# Design review: a nanobody against a plant HMA domain

The target is a heavy-metal-associated (HMA) domain-containing protein from the Pentapetalae, a group of flowering plants. The sequence used may be just one domain of it.

Target: MKQKIVMEVSMNSEKCRLKAMKIALVTGVTSVAIEGADRSKVVVIGDGVDSANLAKSLRKKFCCANIETVQSLG

The binder is a nanobody of 124 residues.

Starting design: QVKLEESGGGSVQTGGSLRLTCAASGRTSSIKYVGWFRQAPGKEREFVSGILLELDYTGYADSVKGRFTISRDNAKNTVDLQMNSLKPEDTAIYYCAAGTRYGFGRSEEYFDYWGQGTQVTVSS

Structure prediction before any mutation:
């Protein structure tokens, strides 16, 4: 099932944003983007992605990483 | 500014191979990822493959997975697409594209710079 996952992540530098993108590129992910006016959202599009585990992986490197939305894509 | 030039296109029979090269010049240190797209006559341009340069991560469209390989040469500032087991359905103009902003995906909006394209023709 194809999904769009939006996560709010505490990222305060461009190096942090690249690191977050690397962590988010797990099996099943086809797109990752940094979005939002303050550039604090990690947006993932993928198939069969475990969103809870993805957020957990981000939390290993970032103090605050929370799932905002998980949306099934048709 | 970044300039992208594709090379390696041409004609080949079904089952053949071609290697496309994307050469980048200008402010190449700003490039964060490179992608290959293709457009067949009368169809929308579609993502083929991409590589995140700092992360050495590669991605492929399902239609080419296992047949195409994207790779980079840091010394030459080139990104190559090795295309094996070519099919008539692979016939298209192939475009190299580069992104300098935060994001990687299959959508054209992630890519800021585009080459002129190189024709690949696969005959039956």
């Amino acid at each position: 099932m194809k999904q769009k996952i939006v996560m709010e992540v505490s990222m305060n530098s461009e190096k942090c944003r690249l690191k977050a993108m690397k962590i988010a590129l797990v099996t099943g992910v086809t797109s990752v983007a940094i979005e939002g006016a303050d550039r604090s959202k990690v947006v993932v599009i993928g198939d069969g992605v475990d969103s809870a585990n993805l957020a957990k992986s981000l939390r290993k490197k970032f103090c605050c990483a929370n799932i905002e939305t998980v949306q099934s894509l048709g | 500014q970044v300039k992208l030039e594709e090379s390696g296109g041409g004609s080949v029979q079904t089952g053949g191979s071609l290697r496309l090269t994307c050469a980048a010049s200008g402010r190449t240190s700003s490039i964060k990822y490179v992608g290959w797209f293709r457009q067949a006559p009368g169809k929308e341009r579609e993502f083929v493959s991409g590589i995140l340069l700092e992360l050495d991560y590669t991605g492929y469209a399902d239609s080419v997975k296992g047949r195409f390989t994207i790779s980079r040469d840091n010394a030459k500032n080139t990104v190559d697409l090795q295309m094996n087991s070519l099919k008539p359905e692979d016939t298209a103009i192939y475009y190299c594209a580069a992104g300098t902003r935060y994001g990687f995906g299959r959508s054209e909006e992630y890519f800021d710079y585009w080459g002129q394209g190189t024709q690949v023709t696969v005959s039956s």

The site spans a helical face of the target (E14, R17, L18, M21, K22), a strand running from T30 to E35, and the loop residues L25 and R39. Numbering is sequential along each chain, with no antibody scheme applied. Every structure and binding effect described here is a computational prediction, not a measurement.

Each mutant is compared with the parent, the best design up to that point. The first parent is the starting design, which has no reliably modelled position on the target.

## The CDR3 loop

After Y102M, the binder is predicted to bind as before. The mutation trades an aromatic ring in CDR3 for a flexible hydrophobic chain. Neither version docks convincingly, so there are no contacts to compare, and the parent stays.

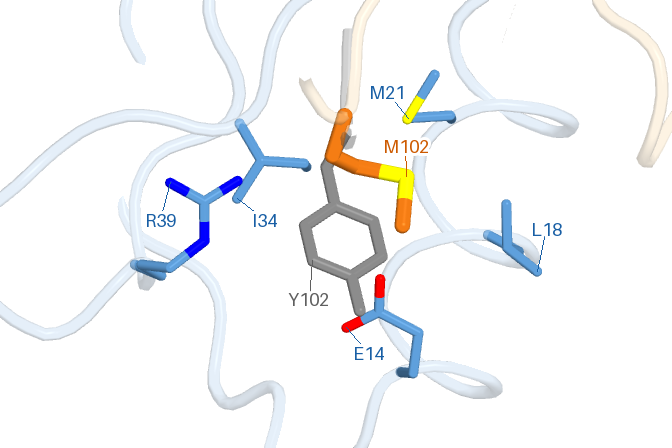
Y102M near target E14, L18, M21 and I34, with the old side chain in gray, the new one in orange and target residues in blue. In every panel, a dashed line is a polar contact in that particular model; only those that persist from model to model count as bonds in the text.

With F104T, the predicted hold on the target is about unchanged. A large ring gives way to a small polar side chain, but the binder is as poorly placed as before. The tie says little about what this position needs, and F104 stays.

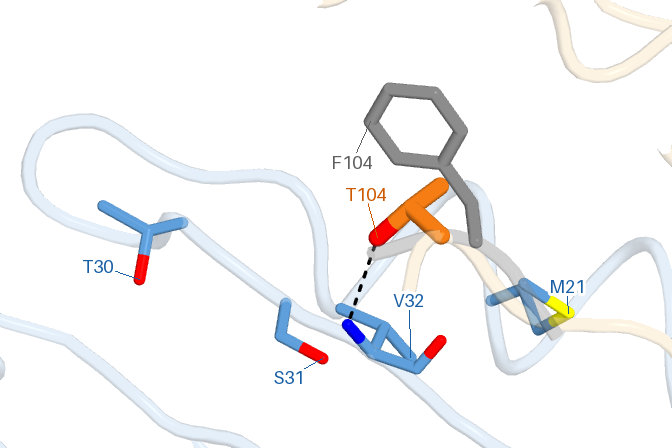
F104T with target M21, T30, S31 and V32.

The mutant combining L55I in CDR2 with Y102R and G103P in CDR3 is predicted to bind worse. It adds a branch near the backbone, a positive charge and a rigid residue all at once. With no dependable pose on either side, the loss cannot be traced to any one of them, and none is kept.

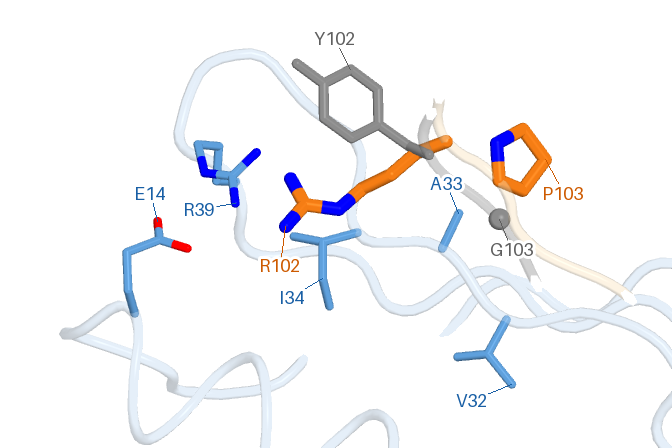
Y102R and G103P with target E14, V32, A33, I34 and R39, the old binder laid onto the new pose.

The predicted affinity with G105Y roughly equals the parent's. A bulky ring in place of glycine still leaves the binder without a settled position, and the starting design remains the parent.

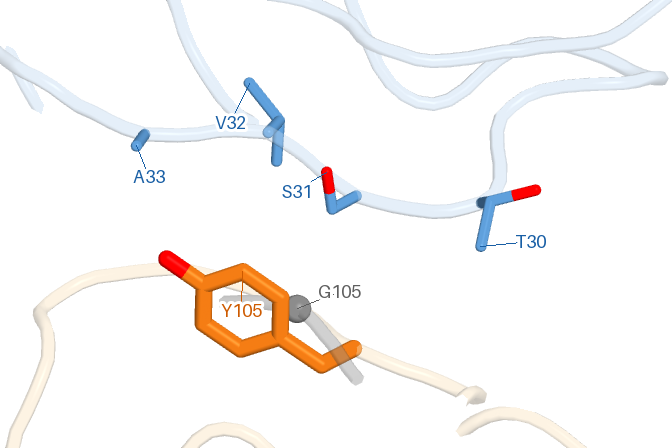
G105Y with target T30, S31, V32 and A33.

## CDR1, CDR2 and the edge of the site

After K32I in CDR1, the binder is expected to bind tighter. The model now settles on a pose, in which I32 just grazes target L18. A hydrophobic side chain suits a leucine neighbour, but so light a contact hardly explains the gain, and the mutation may act by shaping the nearby loops. This mutant becomes the parent.

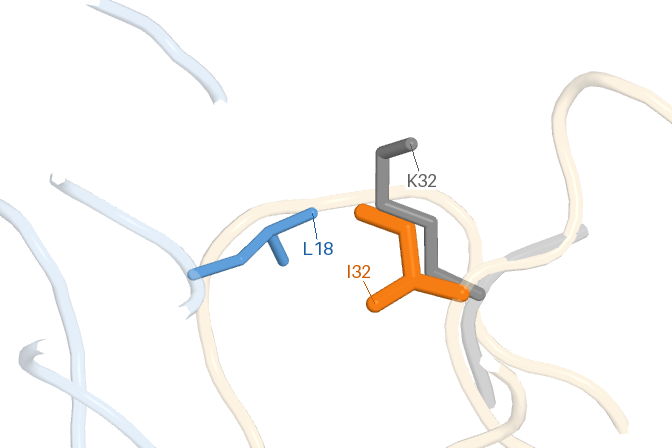
K32I beside target L18.

With S107P in CDR3, the modelled hold loosens. S107 has no persistent contact with the target, yet the mutant loses its defined pose. Proline restricts the backbone and removes an amide hydrogen, so it may disturb the shape of the loop. Serine stays.

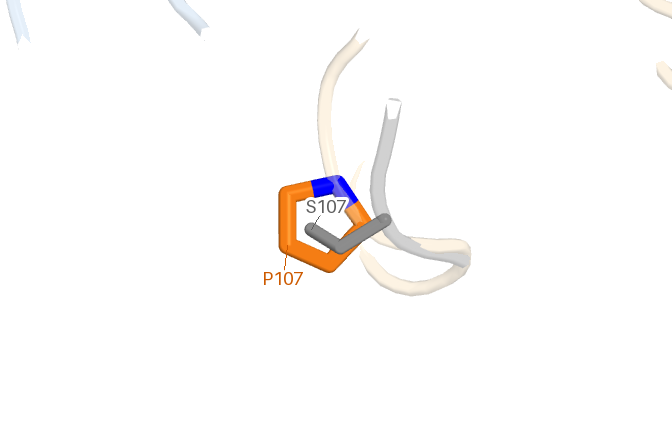
S107P laid onto the earlier design's pose, with no target residue close enough to be drawn.

The I32S mutant is predicted to bind worse. The isoleucine's light touch on target L18 is gone, and the docking becomes uncertain again. In this parent, a small polar residue apparently cannot do what isoleucine does, so I32 stays.

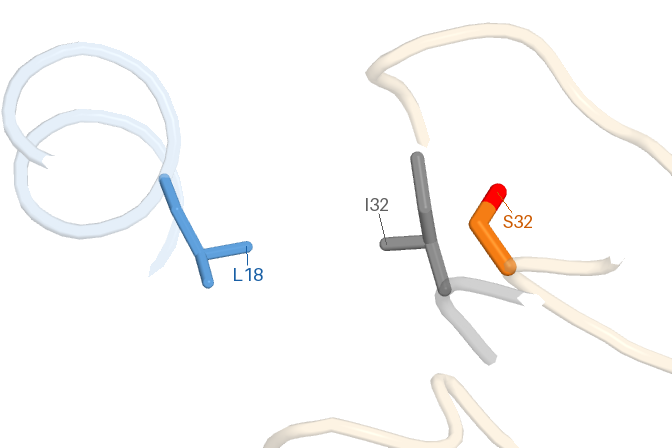
I32S beside target L18.

The expected affinity with I32K, Y57R and S107P together trails the parent's. In the parent, I32 grazes target L18 and Y57 in CDR2 rests against L25, while the mutant has no trustworthy pose. Two of these mutations undo a predicted gain or repeat a predicted loss, so the result tells us little about R57. The set is dropped.

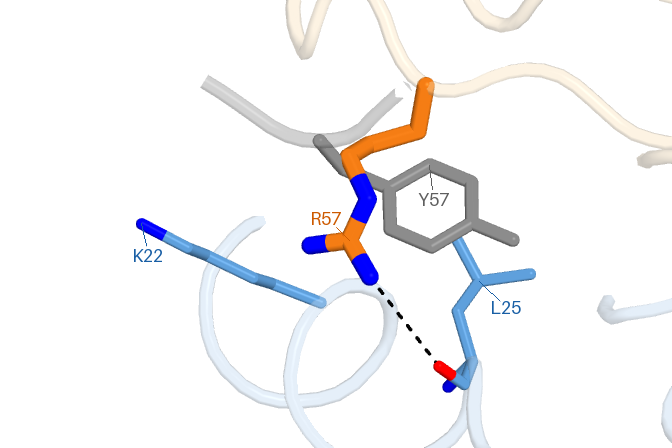
Y57R with target K22 and L25.

After D56G in CDR2, the binder is predicted to bind more loosely. D56 makes no lasting target contact, so contacts do not explain why the pose dissolves. Glycine may leave the loop too mobile between L55 and Y57, which both reach the target. Aspartate is retained.

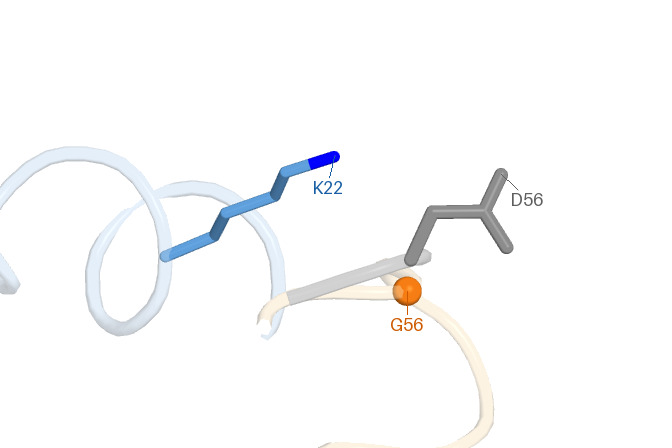
D56G near target K22, with the mutant laid onto the earlier design's pose.

## The helical face and the strand beside it

With Y102I, the predicted hold is about the same. The tyrosine lies against target E14, R17, L18, M21 and I34, hydrogen bonds to E14, and pairs its backbone with that of I34. Isoleucine keeps the packing on the four helical residues but gives up I34 and the hydrogen bonds.

Elsewhere, binder R106 gains contact with target T30. Binder L55 loses its contact with L18 and its backbone hydrogen bond to K22, and Y110 loses its bond to S31. That the mutant still ties suggests that covering the helix with a hydrophobic side chain is much of the job at position 102. The parent keeps Y102.

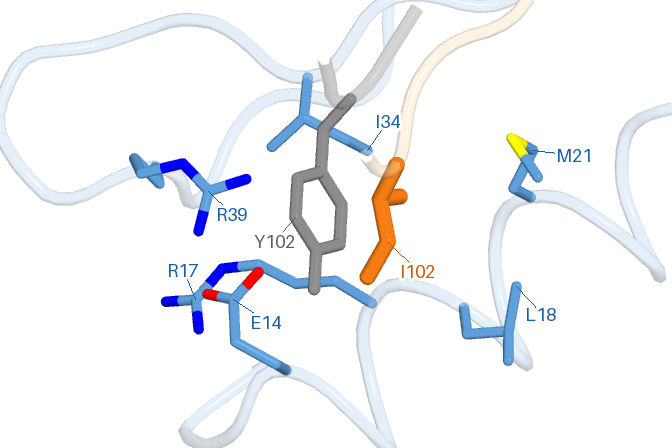
Y102I with target E14, R17, L18, M21, I34 and R39.

The mutant carrying I32K, Y57R and G103R is expected to bind far better. G103 only brushes target M21, V32 and A33, whereas R103 lies across A33 and forms a salt bridge with E35. R57 keeps the tyrosine's contact with target L25 and adds a hydrogen bond to its backbone. Arginine suits both places, since its aliphatic stem can cover a nonpolar residue while its tip reaches an acid or a carbonyl. The restored K32 makes no regular target contact.

The rest of the interface adjusts. Binder L52 now meets target M21, and the F104 backbone hydrogen bonds to S31. The bonds from L55 to K22 and from Y102 to E14 disappear, as does the packing of Y110 against S31.

This mutant differs from the earlier I32K and Y57R combination only in having R103 and lacking P107. That points toward the salt bridge, but no mutant isolates it. All three mutations pass into the new parent.

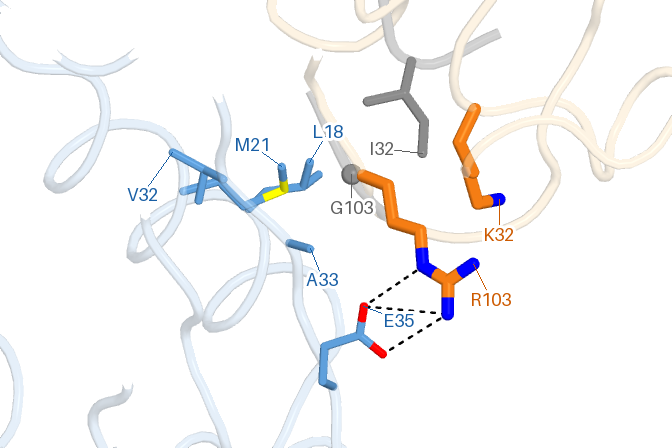
G103R and I32K with target L18, M21, V32, A33 and E35.

The predicted affinity with F104G falls far below the parent's. The F104 ring sits against target L25, while its backbone hydrogen bonds to S31 and to the backbone of V32. Glycine could in principle make those bonds, yet the pose is lost, so the ring probably helps hold this segment against the strand. The earlier tie with threonine came in a design with no defined interface to lose. F104 stays.

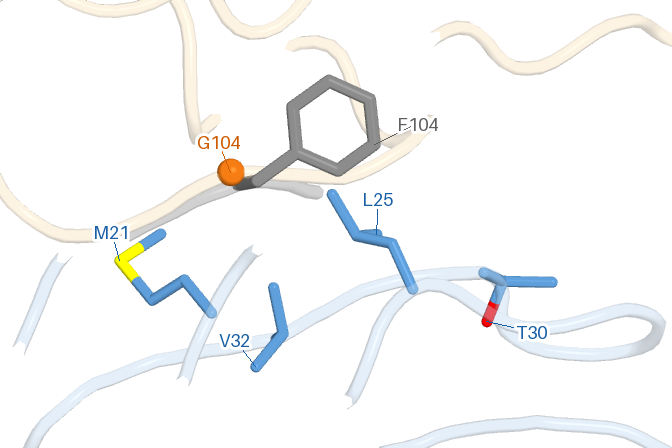
F104G with target M21, L25, T30 and V32.

After L55F, the binder is expected to bind far more loosely. The leucine fits against target L18 and K22 on the helix, and with phenylalanine the model no longer places the binder reliably. Both side chains are hydrophobic, so the trouble is probably the size and flat shape of the ring. Leucine stays.

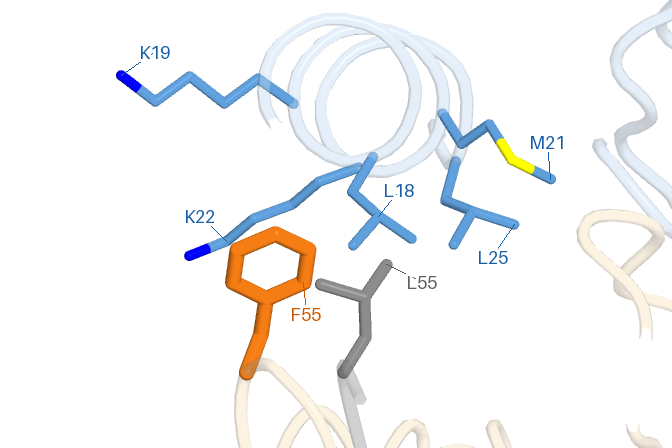
L55F with target L18, K19, M21, K22 and L25.

With Y102R, the modelled hold loosens sharply. The tyrosine covers target E14, R17, L18, M21 and I34 and pairs with the I34 backbone, and no clear pose survives its replacement. Although E14 offers an opposite charge, arginine would also sit beside R17 and over nonpolar residues, a likely poor match. The mutation is dropped.

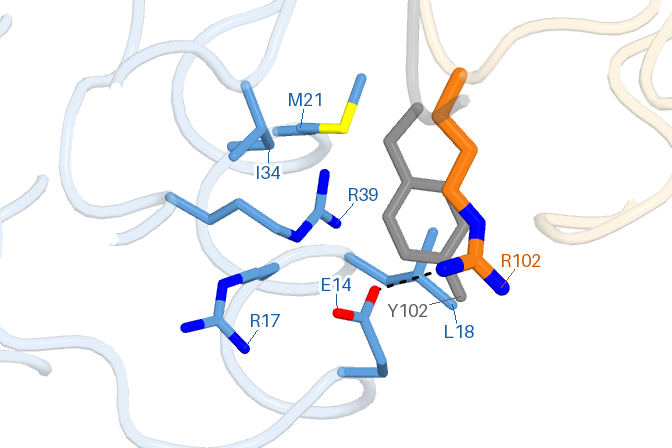
Y102R with target E14, R17, L18, M21, I34 and R39.

The G105S mutant is predicted to bind far worse. G105 only skims target T30 and S31, yet adding a small side chain leaves the docking unresolved. The docked loop may need glycine's backbone freedom or its lack of bulk. Even tyrosine made no difference here in the starting design, but that design had no established fit to disturb. G105 stays.

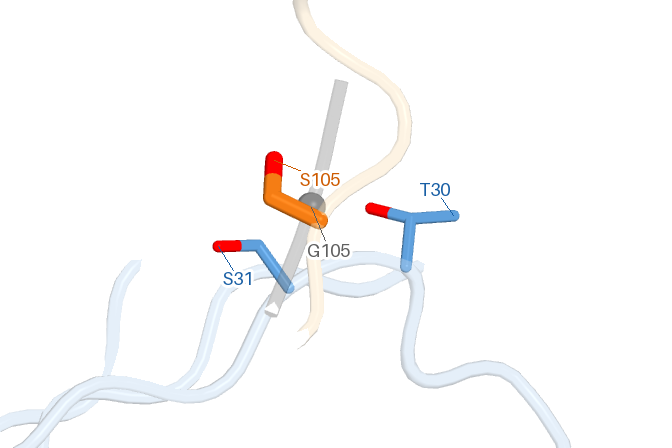
G105S with target T30 and S31.

The expected affinity with R57K, Y102D and Y110S is far below the parent's, and the pose is lost. Lysine lacks the guanidinium group of R57, which bonds to the target L25 backbone. Aspartate replaces the broad Y102 contact with a short, negative side chain near E14. Serine may be too short to reach target S31 as Y110 does. Any of these could be responsible, and none is kept.

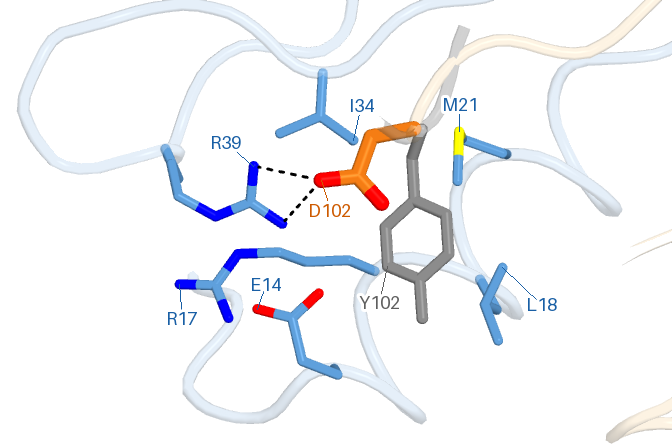
Y102D with target E14, R17, L18, M21, I34 and R39.

After Y102H, the binder is predicted to bind far more loosely. Histidine keeps a ring where tyrosine covers the helix and target I34, but it is smaller and more polar, and the binder no longer docks convincingly. Given the tie with isoleucine in an earlier parent, hydrophobic surface seems to matter more here than aromaticity. Y102 stays.

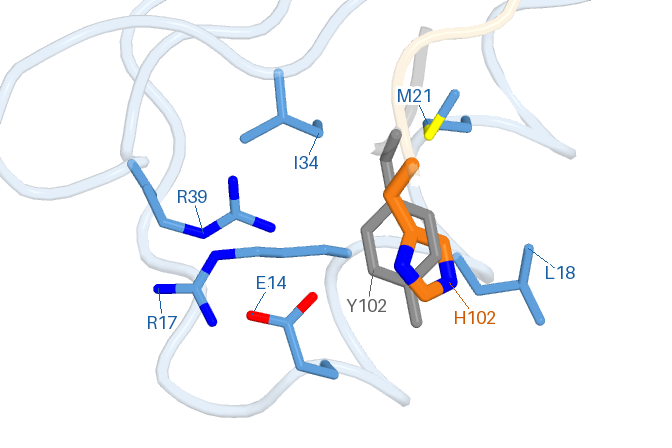
Y102H with target E14, R17, L18, M21, I34 and R39.

## CDR3 along the strand

With R106P, the predicted hold tightens. R106 has no stable contact in the parent, and proline lightly touches target T30 and S31. Those contacts seem too faint to account for the gain, so proline may be steadying the loop just past the strand-binding segment. The predicted loss with proline at 107 shows how much such an effect depends on position. This mutant becomes the parent.

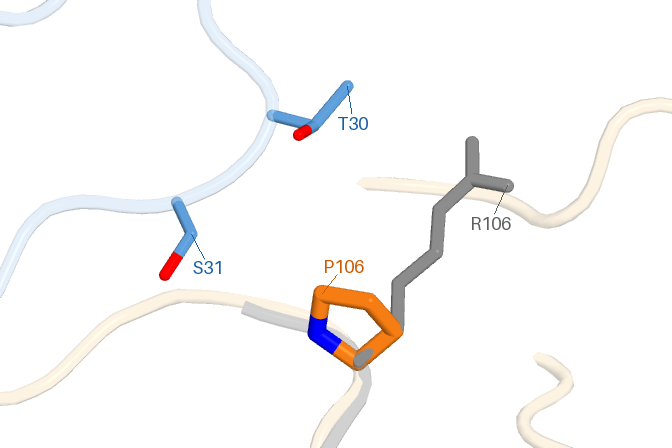
R106P with target T30 and S31.

The mutant combining L55I, R103G and Y110D is expected to bind far worse. In the parent, L55 nestles against target L18, M21 and K22, R103 covers A33 and pairs with E35, and Y110 hydrogen bonds to S31. The mutant alters all three and has no credible pose. Losing the salt bridge is a plausible cause, but its share cannot be separated from the others. The parent stays.

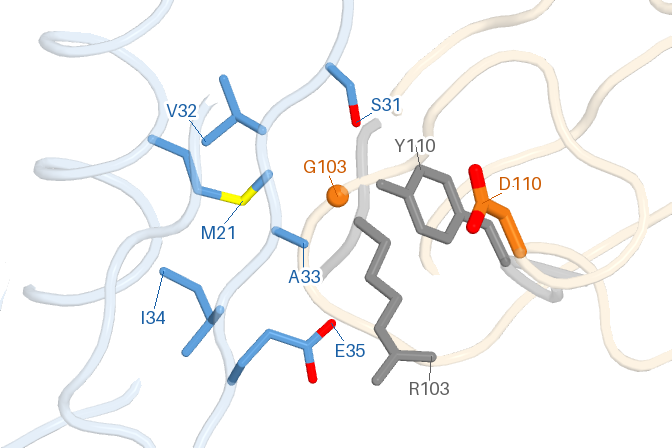
R103G and Y110D with target M21, S31, V32, A33, I34 and E35, the mutant laid onto the earlier design's pose.

## The whole interface

The best design overall is the R106P mutant. It differs from the start by Y57R, G103R and R106P, with position 32 back at lysine. It is predicted to bind far better than the starting design, and its interface is modelled with confidence.

Final design: QVKLEESGGGSVQTGGSLRLTCAASGRTSSIKYVGWFRQAPGKEREFVSGILLELDRTGYADSVKGRFTISRDNAKNTVDLQMNSLKPEDTAIYYCAAGTRYRFGPSEEYFDYWGQGTQVTVSS

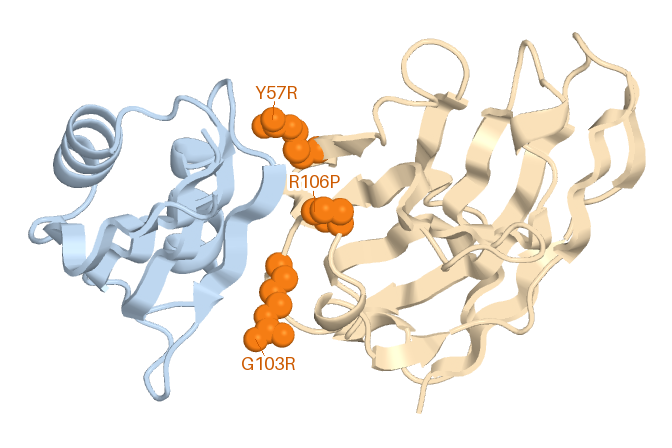
The final complex, with the target in pale blue, the binder in pale orange and side chains that differ from the start as orange spheres.

The predictions favor a binder that covers the target's nonpolar patch of L18, M21 and L25 while pairing with the neighbouring strand. On the helix, CDR2 supplies L52 against M21, E54 against L18, and a leucine at 55 against L18, M21 and K22. CDR3 needs a sizeable hydrophobic residue at 102, with tyrosine the best supported, and a side chain such as phenylalanine at 104 to meet L25. The backbones of these two residues bond to target I34 and V32.

Around that core, the models favor arginine at binder 103 to reach target E35 and at 57 to reach the L25 backbone, with Y110 bonding to S31. The evidence for these three comes from contacts and combined mutations. Loop shape also appears to count, favoring aspartate at 56, glycine at 105 and proline at 106.

The predictions argue against charged or small polar residues at 102, phenylalanine at 55, glycine at 56 or 104, serine at 105 and proline at 107. Avoid treating a position as free because it hardly meets the target, or because changing it made no difference before the binder had a defined pose.